# Fitting two helices to a Bacteroidales Ig-like domain

A surface made of short helices and loops poses a mixed chemical problem: a binder must cover greasy side chains while leaving nearby polar groups with partners or access to water. The target here, a bacterial Ig-like domain-containing protein from Bacteroidales, presented such a surface to a 64-residue minibinder. Every structure and outcome described below was computed, and none was measured.

Target sequence: MLETYINSLDIRMELEDSIFSMYPDTLHMNIINNSDYKLLTGSRYSMKYFESGIWKSISQLENTIWADVEIPVDPQSSRGSDAILFIRNLKPGRYRIEKEFSIVIPTIKRSPNNIRITLSDEFILK

Starting binder: SGLTKEEQLAAIEQEMVDIHAEYKKTMKEMKKAGASDEELAELRKQNLEIRDGLFDQFFDVEDQ

The two are predicted to dock like this:
Amino acid sequence: MLETYINSLDIRMELEDSIFSMYPDTLHMNIINNSDYKLLTGSRYSMKYFESGIWKSISQLENTIWADVEIPVDPQSSRGSDAILFIRNLKPGRYRIEKEFSIVIPTIKRSPNNIRITLSDEFILK
Amino acid sequence: SGLTKEEQLAAIEQEMVDIHAEYKKTMKEMKKAGASDEELAELRKQNLEIRDGLFDQFFDVEDQ
Repeated sequence: MLETYINSLDIRMELEDSIFSMYPDTLHMNIINNSDYKLLTGSRYSMKYFESGIWKSISQLENTIWADVEIPVDPQSSRGSDAILFIRNLKPGRYRIEKEFSIVIPTIKRSPNNIRITLSDEFILK
Repeated sequence: SGLTKEEQLAAIEQEMVDIHAEYKKTMKEMKKAGASDEELAELRKQNLEIRDGLFDQFFDVEDQ
């Protein structure tokens, strides 16, 4: 329901590099929070591979044990975030890394409400 | 009044969108005019108070 408002906020995730000739050990990302809200995320990410006009989930991440951490991104700030690639045998192609974030909405009368969003960016493995 | 729940939620969201756009415009204008960090912080505080009230209204309607 709040999608138009959320889309009007300038919240992005960007890879430092988007083209790789070799398997990277780590994807270095920047979380850019130009809103007045605090963001929360964890270590978990997912990835998709573009094939035949559709984005396919990379199932190797389904068995990953993710560290139980909470990572804040302050209002009007940016923060580096690294994704350690546990995936083996990635083929050349077009990929999308995805992370879920919570936007913390303090309210006057209520307990804080969190709105969940997914941020993503694409990269190419040659 | 005659508004459905969906219409009320949409109206509150549109107000949030409009207030945010005006805040960004005013912030940009004040920076161009050389406003101090303290003046910008006061604008931010006032905008946050309005926004928090709108979220309270939104969730009150949604919970009905």

Binder helix 1 lay against the target's N-terminal helix. Helix 2 reached target M1 and L2, the loop carrying D36 and Y37, and a long loop beginning near I105. Each round was compared with the parent, the best design up to that point.

## The N-terminal helix and its neighboring loops

In round 1, E13→F + D56→G was predicted to be very harmful. Binder E13 had hydrogen-bonded to the backbone of target E3, T4 and Y5, while binder D56 had bonded to target T107 and the backbone of I108 and K109. Neither new side chain could make such bonds, and the variant could not be docked with confidence.

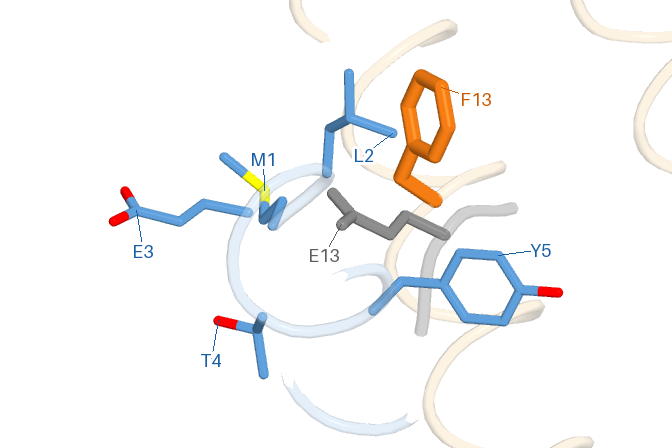
E13→F beside target M1 through Y5, with the old side chain gray, the new one orange and the target blue. In every panel, a dashed line is a polar contact in that particular model; the text goes by what most predictions agree on, which may be fewer bonds.

Round 2, E13→R + F55→Q, was also predicted to be very harmful. It reversed the charge at binder position 13 and removed a ring that had rested on target Y5, Y37 and I105. No reliable complex emerged to show which loss mattered.

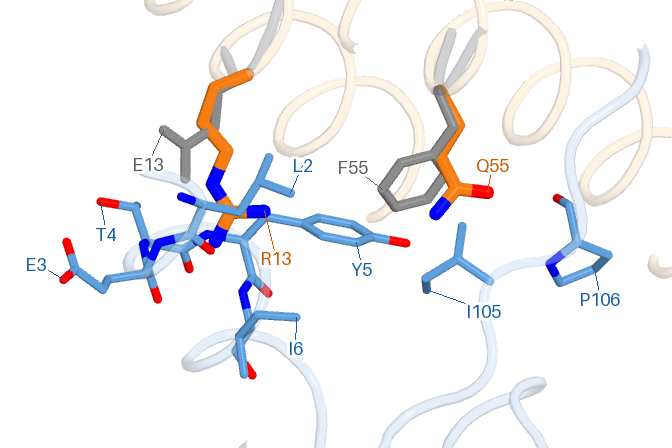
E13→R + F55→Q laid onto the parent's pose, near target E3, T4, Y5 and I105.

L48→V + D63→N, in round 3, was predicted to be harmless, though no improvement. Binder L48 had only grazed target D36, and valine made no lasting contact. Asparagine gave up the salt bridge to target R110, suggesting that this ion pair contributed little. The parent was kept.

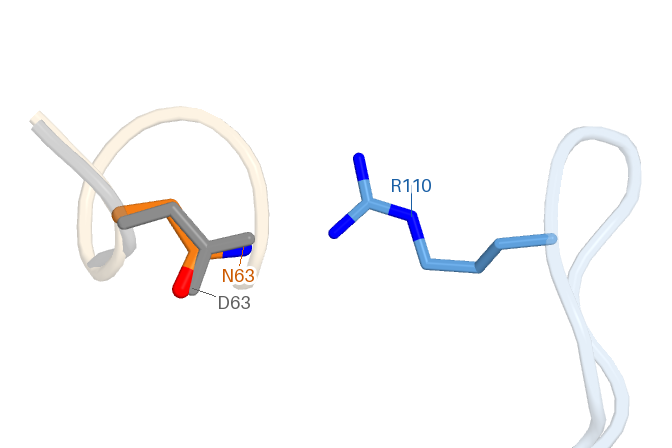
D63→N beside target R110.

Round 4 brought E13→D + D52→L, predicted to be very helpful. The shorter binder D13 kept the backbone hydrogen bonds and added a bond to target T4. A helix's first turn exposes NH groups that a carboxylate can cap, which plausibly explains the fit. Binder D52 had touched only target I108, whereas leucine also covered P106 and T107, a better match for a partly nonpolar loop. Although binder R44 lost its salt bridge to target D36 and neither mutation could be credited alone, both were carried into the new parent.

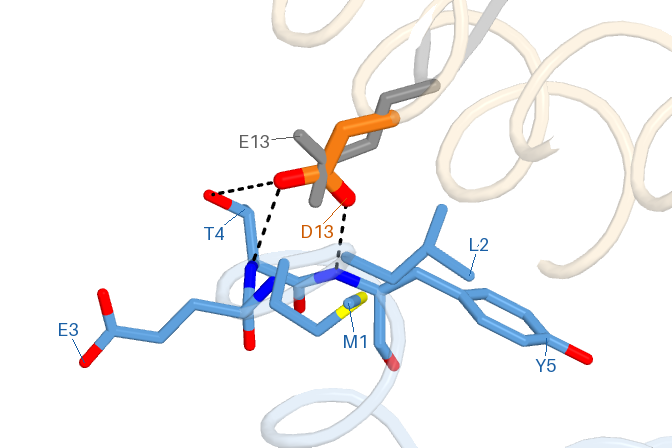
E13→D beside target M1 through Y5.

## Helix 1 and the flanking contacts of helix 2

The prediction for round 5, D13→R + R51→K, was harmful. Arginine abandoned the backbone of target E3 through Y5 and bonded to that of M1 instead. Binder R51 had formed a salt bridge with target D36 and a hydrogen bond with Y37, but lysine simply leaned on Y5. The lost helix cap was a plausible cause.

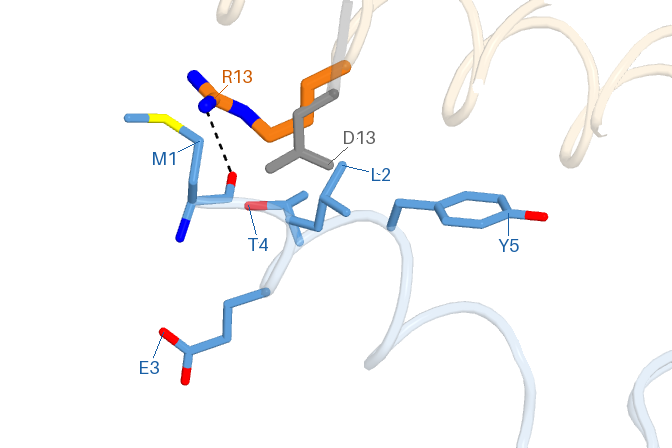
D13→R beside target M1 through Y5.

F55→Y + F58→V was predicted to be very harmful in round 6. Binder Y55 gained a hydrogen bond to target Y37 but lost the packing that phenylalanine had made with Y5 and P106. Binder V58 still touched target M1 and L2, presumably covering less of them. The new bond evidently did not compensate.

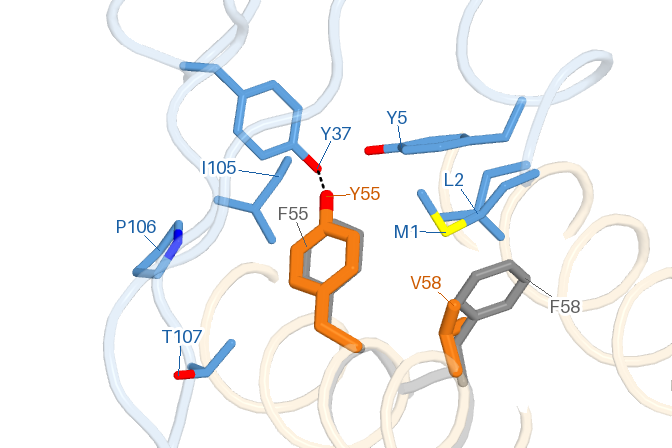
F55→Y + F58→V among target M1, L2, Y5, Y37, I105 and P106.

Round 7 combined D13→R + D63→W and was predicted to do great harm. The binder lost both its capping carboxylate and its salt bridge to target R110, and its placement became uncertain. Since that bridge had seemed dispensable in round 3, position 13 was the likelier culprit, although tryptophan's bulk could have contributed.

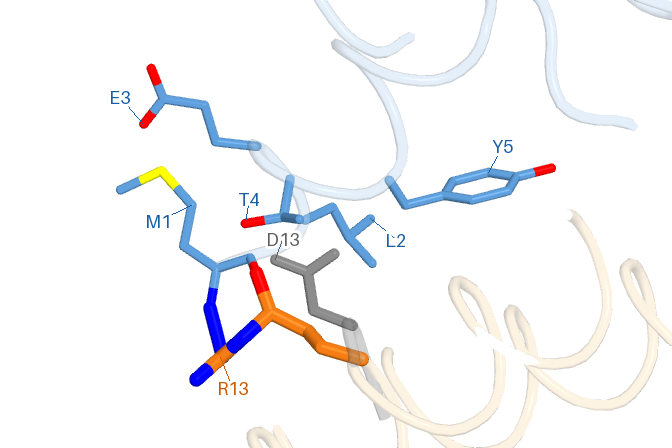
D13→R near target L2, E3, T4 and Y5.

D13→K + D63→W, in round 8, was likewise predicted to be very harmful. The same parental contacts were at stake, and again no trustworthy arrangement appeared. Lysine, like arginine, donates hydrogen bonds, whereas exposed backbone NH groups need an acceptor.

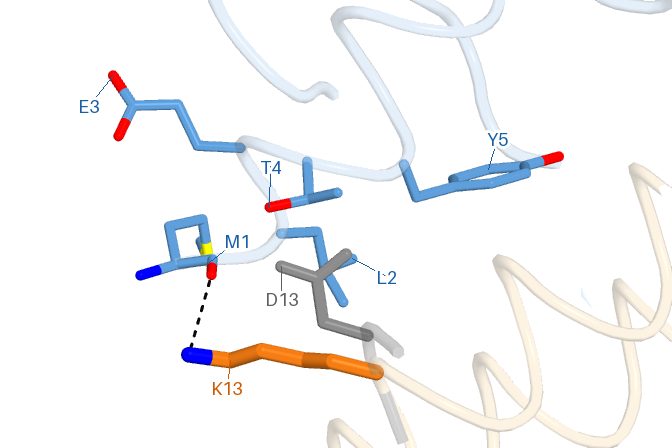
D13→K near target L2, E3, T4 and Y5.

For round 9, D56→F + F58→L, the prediction was severely harmful. Binder D56 had bonded to the backbone of target I108 and lain against K109, but phenylalanine found no stable partner. Binder L58 stayed on target M1 and L2, while binder F55 lost Y5 and P106 and binder F59 lost I105. Helix 2 seemed to have loosened.

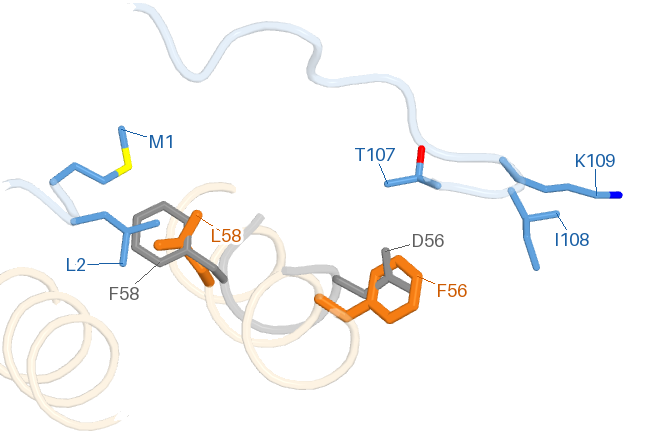
D56→F + F58→L with target M1, L2, T107, I108 and K109.

Round 10 tested D13→N + L52→V, which proved very harmful in the predictions. Of the target backbone partners of binder D13, asparagine retained only Y5, suggesting that a neutral amide capped the helix less well. Binder V52 touched the same loop residues as leucine, but it is smaller and less suited to a helix, so it may have shared the blame.

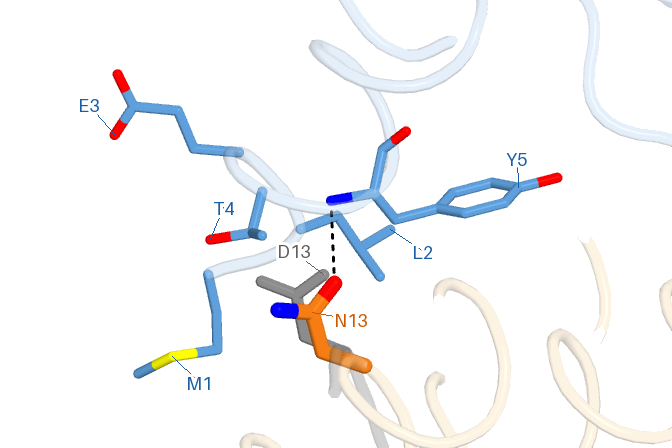
D13→N beside target M1 through Y5.

In round 11, D13→R + F59→M was predicted to be strongly harmful. Besides removing the cap, it replaced a binder ring that had spanned target I105, T107, R110 and N113. The model offered no dependable new contacts to inspect.

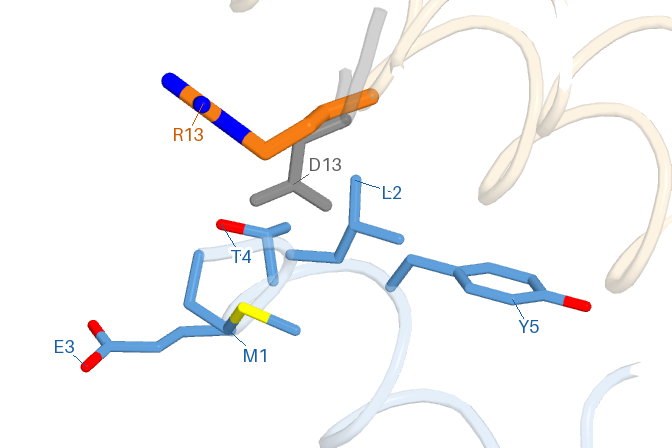
D13→R against target M1 through Y5.

## The long loop and the N-terminus

F55→R + F59→L, in round 12, was predicted to be very harmful. Both binder rings had packed on target I105, with F55 also reaching L2, Y5, Y37 and P106. Removing them together may have stripped away too much packing, but without a convincing complex this remained a guess.

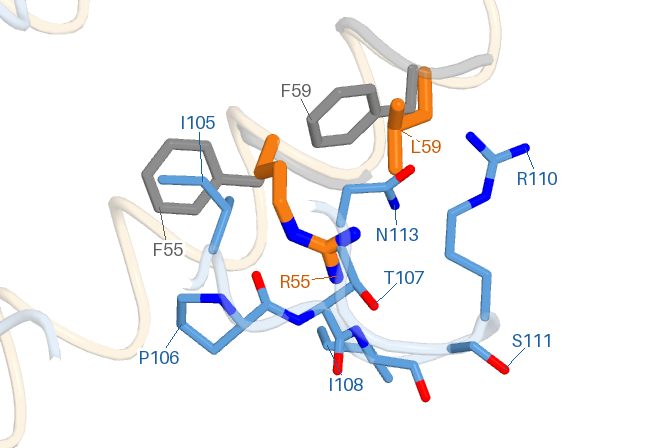
F55→R + F59→L laid onto the parent's pose, near target I105, P106, T107, R110 and N113.

Round 13, D13→N + F58→S, was predicted to be harmful. This time binder N13 bonded to target T4 and the backbone of Y5, but it still lacked aspartate's bonds to the E3 and T4 backbone. Binder S58 remained against target M1 and L2, with little nonpolar surface to offer them.

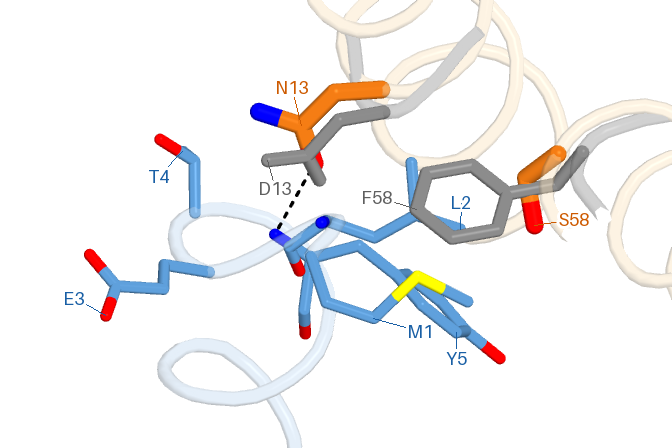
D13→N + F58→S beside target M1 through Y5.

A harmful prediction also followed M16→I + F58→M in round 14. Both new side chains kept their predecessors' partners, target Y5 for position 16 and target M1 and L2 for position 58. Elsewhere, binder H20 left target L9 and binder D60 lost its salt bridge to target K109. The contacts gave no clear cause.

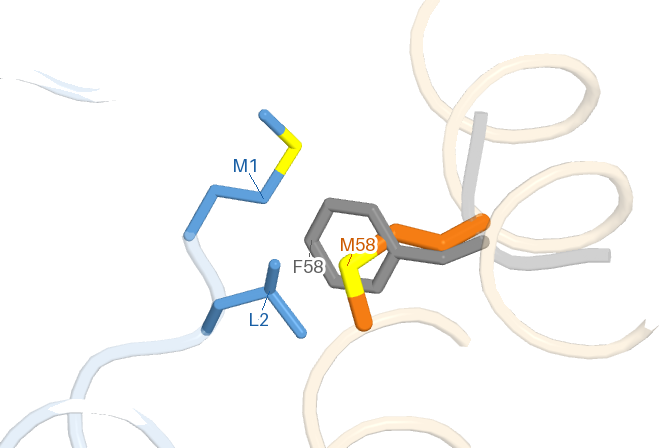
F58→M beside target M1 and L2.

## The region around target Y5 and Y37

In round 15, R51→Y + E62→L was predicted to be harmful. Binder Y51 exchanged arginine's polar bonds with target D36 and Y37 for packing on Y5, and binder L62 settled onto target M1, which glutamate had only brushed. Binder F55 lost its own contact with target Y5, so the new ring may have crowded it out.

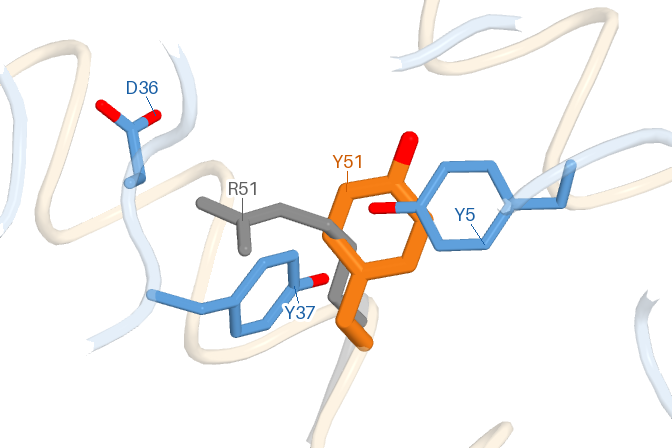
R51→Y with target Y5, D36 and Y37.

V17→Q + G53→W, in round 16, came out as harmful in the predictions. Binder Q17 kept valine's contacts with target T4 and Y5 and extended to S8, while binder D13 lost a hydrogen bond to T4. Tryptophan, like glycine, scarcely reached target I108. Glutamine may have disturbed the cap, while the added bulk at position 53 covered little.

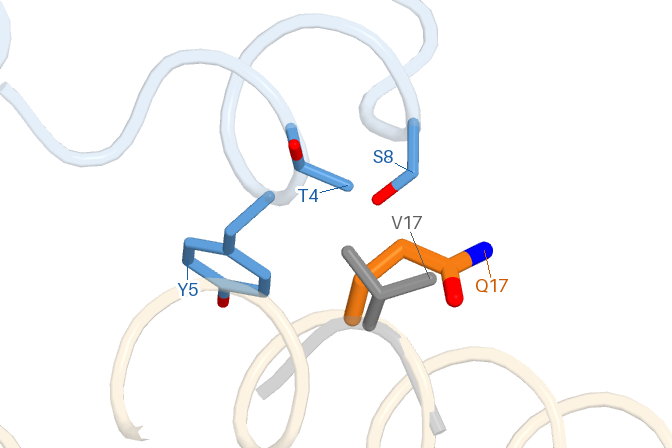
V17→Q with target T4, Y5 and S8.

Round 17 introduced L48→F + R51→M and was predicted to be helpful. Binder L48 had made no consistent contact, but phenylalanine reached target D36, Y37 and P106. Binder M51 gave up arginine's polar bonds and packed on target Y5. Lysine and tyrosine had made that same move in harmful pairs, so the newly covered surface at position 48 was an appealing explanation, though it was never isolated. This design became the parent.

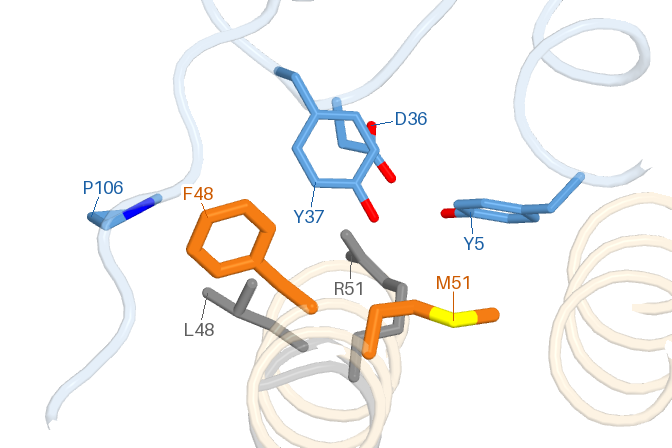
L48→F + R51→M with target Y5, D36, Y37 and P106.

## The C-terminal part of helix 2

F58→M + F59→M was predicted to be harmful in round 18. Binder M58 still met target M1 and L2, and binder M59 still met target R110, though without the earlier backbone hydrogen bond. Binder F55 lost target Y5, and binder D56 lost target T107. Flexible chains perhaps seated this end of the helix less firmly than rings had.

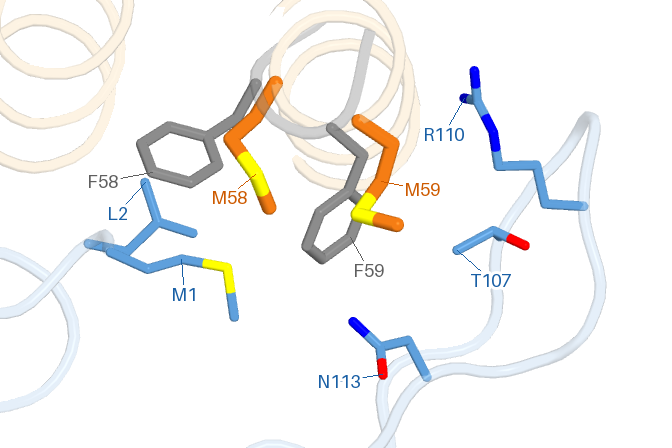
F58→M + F59→M with target M1, L2, T107, R110 and N113.

In round 19, F55→K + F58→Y was predicted to be helpful. The binder shifted on the target. Binder K55 left target L2, Y5 and Y37, packed on I105, N113 and I115, and hydrogen-bonded to S111 and the backbone of N113. Lysine's hydrocarbon stem and charged tip plausibly suited this mixed surface. Binder Y58 kept a ring on target M1 and L2 and added bonds to their backbone. Binder F48 and L52 also gained contact with target I105. Both mutations were retained, their separate contributions unresolved.

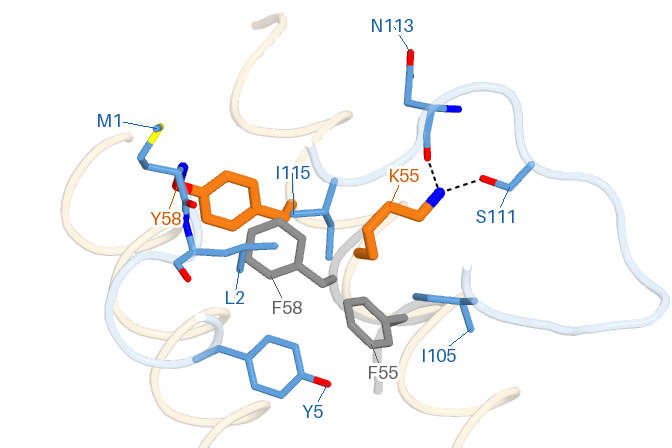
F55→K + F58→Y with target M1, L2, I105, S111, N113 and I115.

## What the target favors

The best design, from round 19, carried E13→D + L48→F + R51→M + D52→L + F55→K + F58→Y. It had a confidently modelled interface and was predicted to be a large improvement on the start.

Final binder: SGLTKEEQLAAIDQEMVDIHAEYKKTMKEMKKAGASDEELAELRKQNFEIMLGLKDQYFDVEDQ

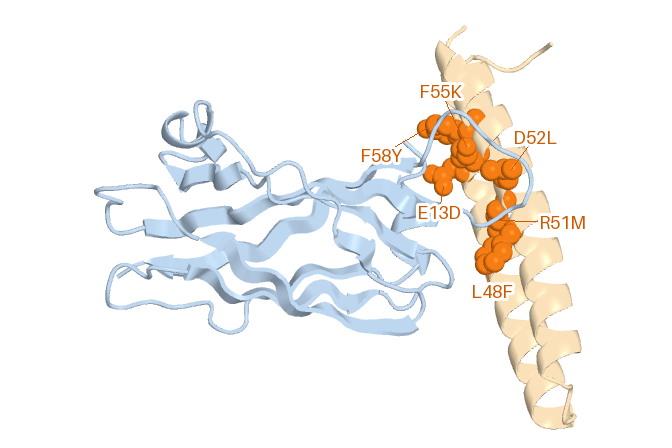
The whole final complex, with the target pale blue, the binder pale orange and side chains that differ from the start as orange spheres.

Because mutations always came in pairs, preferences at single positions remained inferences. The predictions most consistently favored a carboxylate at binder position 13, aspartate in the best design, to cap the backbone of target E3 through Y5. Beside it, binder M16, V17 and H20 covered the target's N-terminal helix.

On helix 2, the predictions favored nonpolar side chains at positions 48, 51 and 52: phenylalanine against target Y37 and P106, methionine against Y5, and leucine against the long loop. They favored an aromatic ring at position 58 over target M1 and L2, and keeping binder D56 as a hydrogen-bond acceptor and F59 for packing on the loop. Position 55 depended on context, since lysine improved the design alongside Y58 in a shifted pose, whereas glutamine, tyrosine and arginine appeared only in very harmful pairs.

The predictions argued against basic, aromatic or amide side chains at position 13, nonaromatic ones at 58 and 59, and removal of the acid at 56. They gave little reason to protect peripheral salt bridges at the expense of backbone hydrogen bonds and close packing.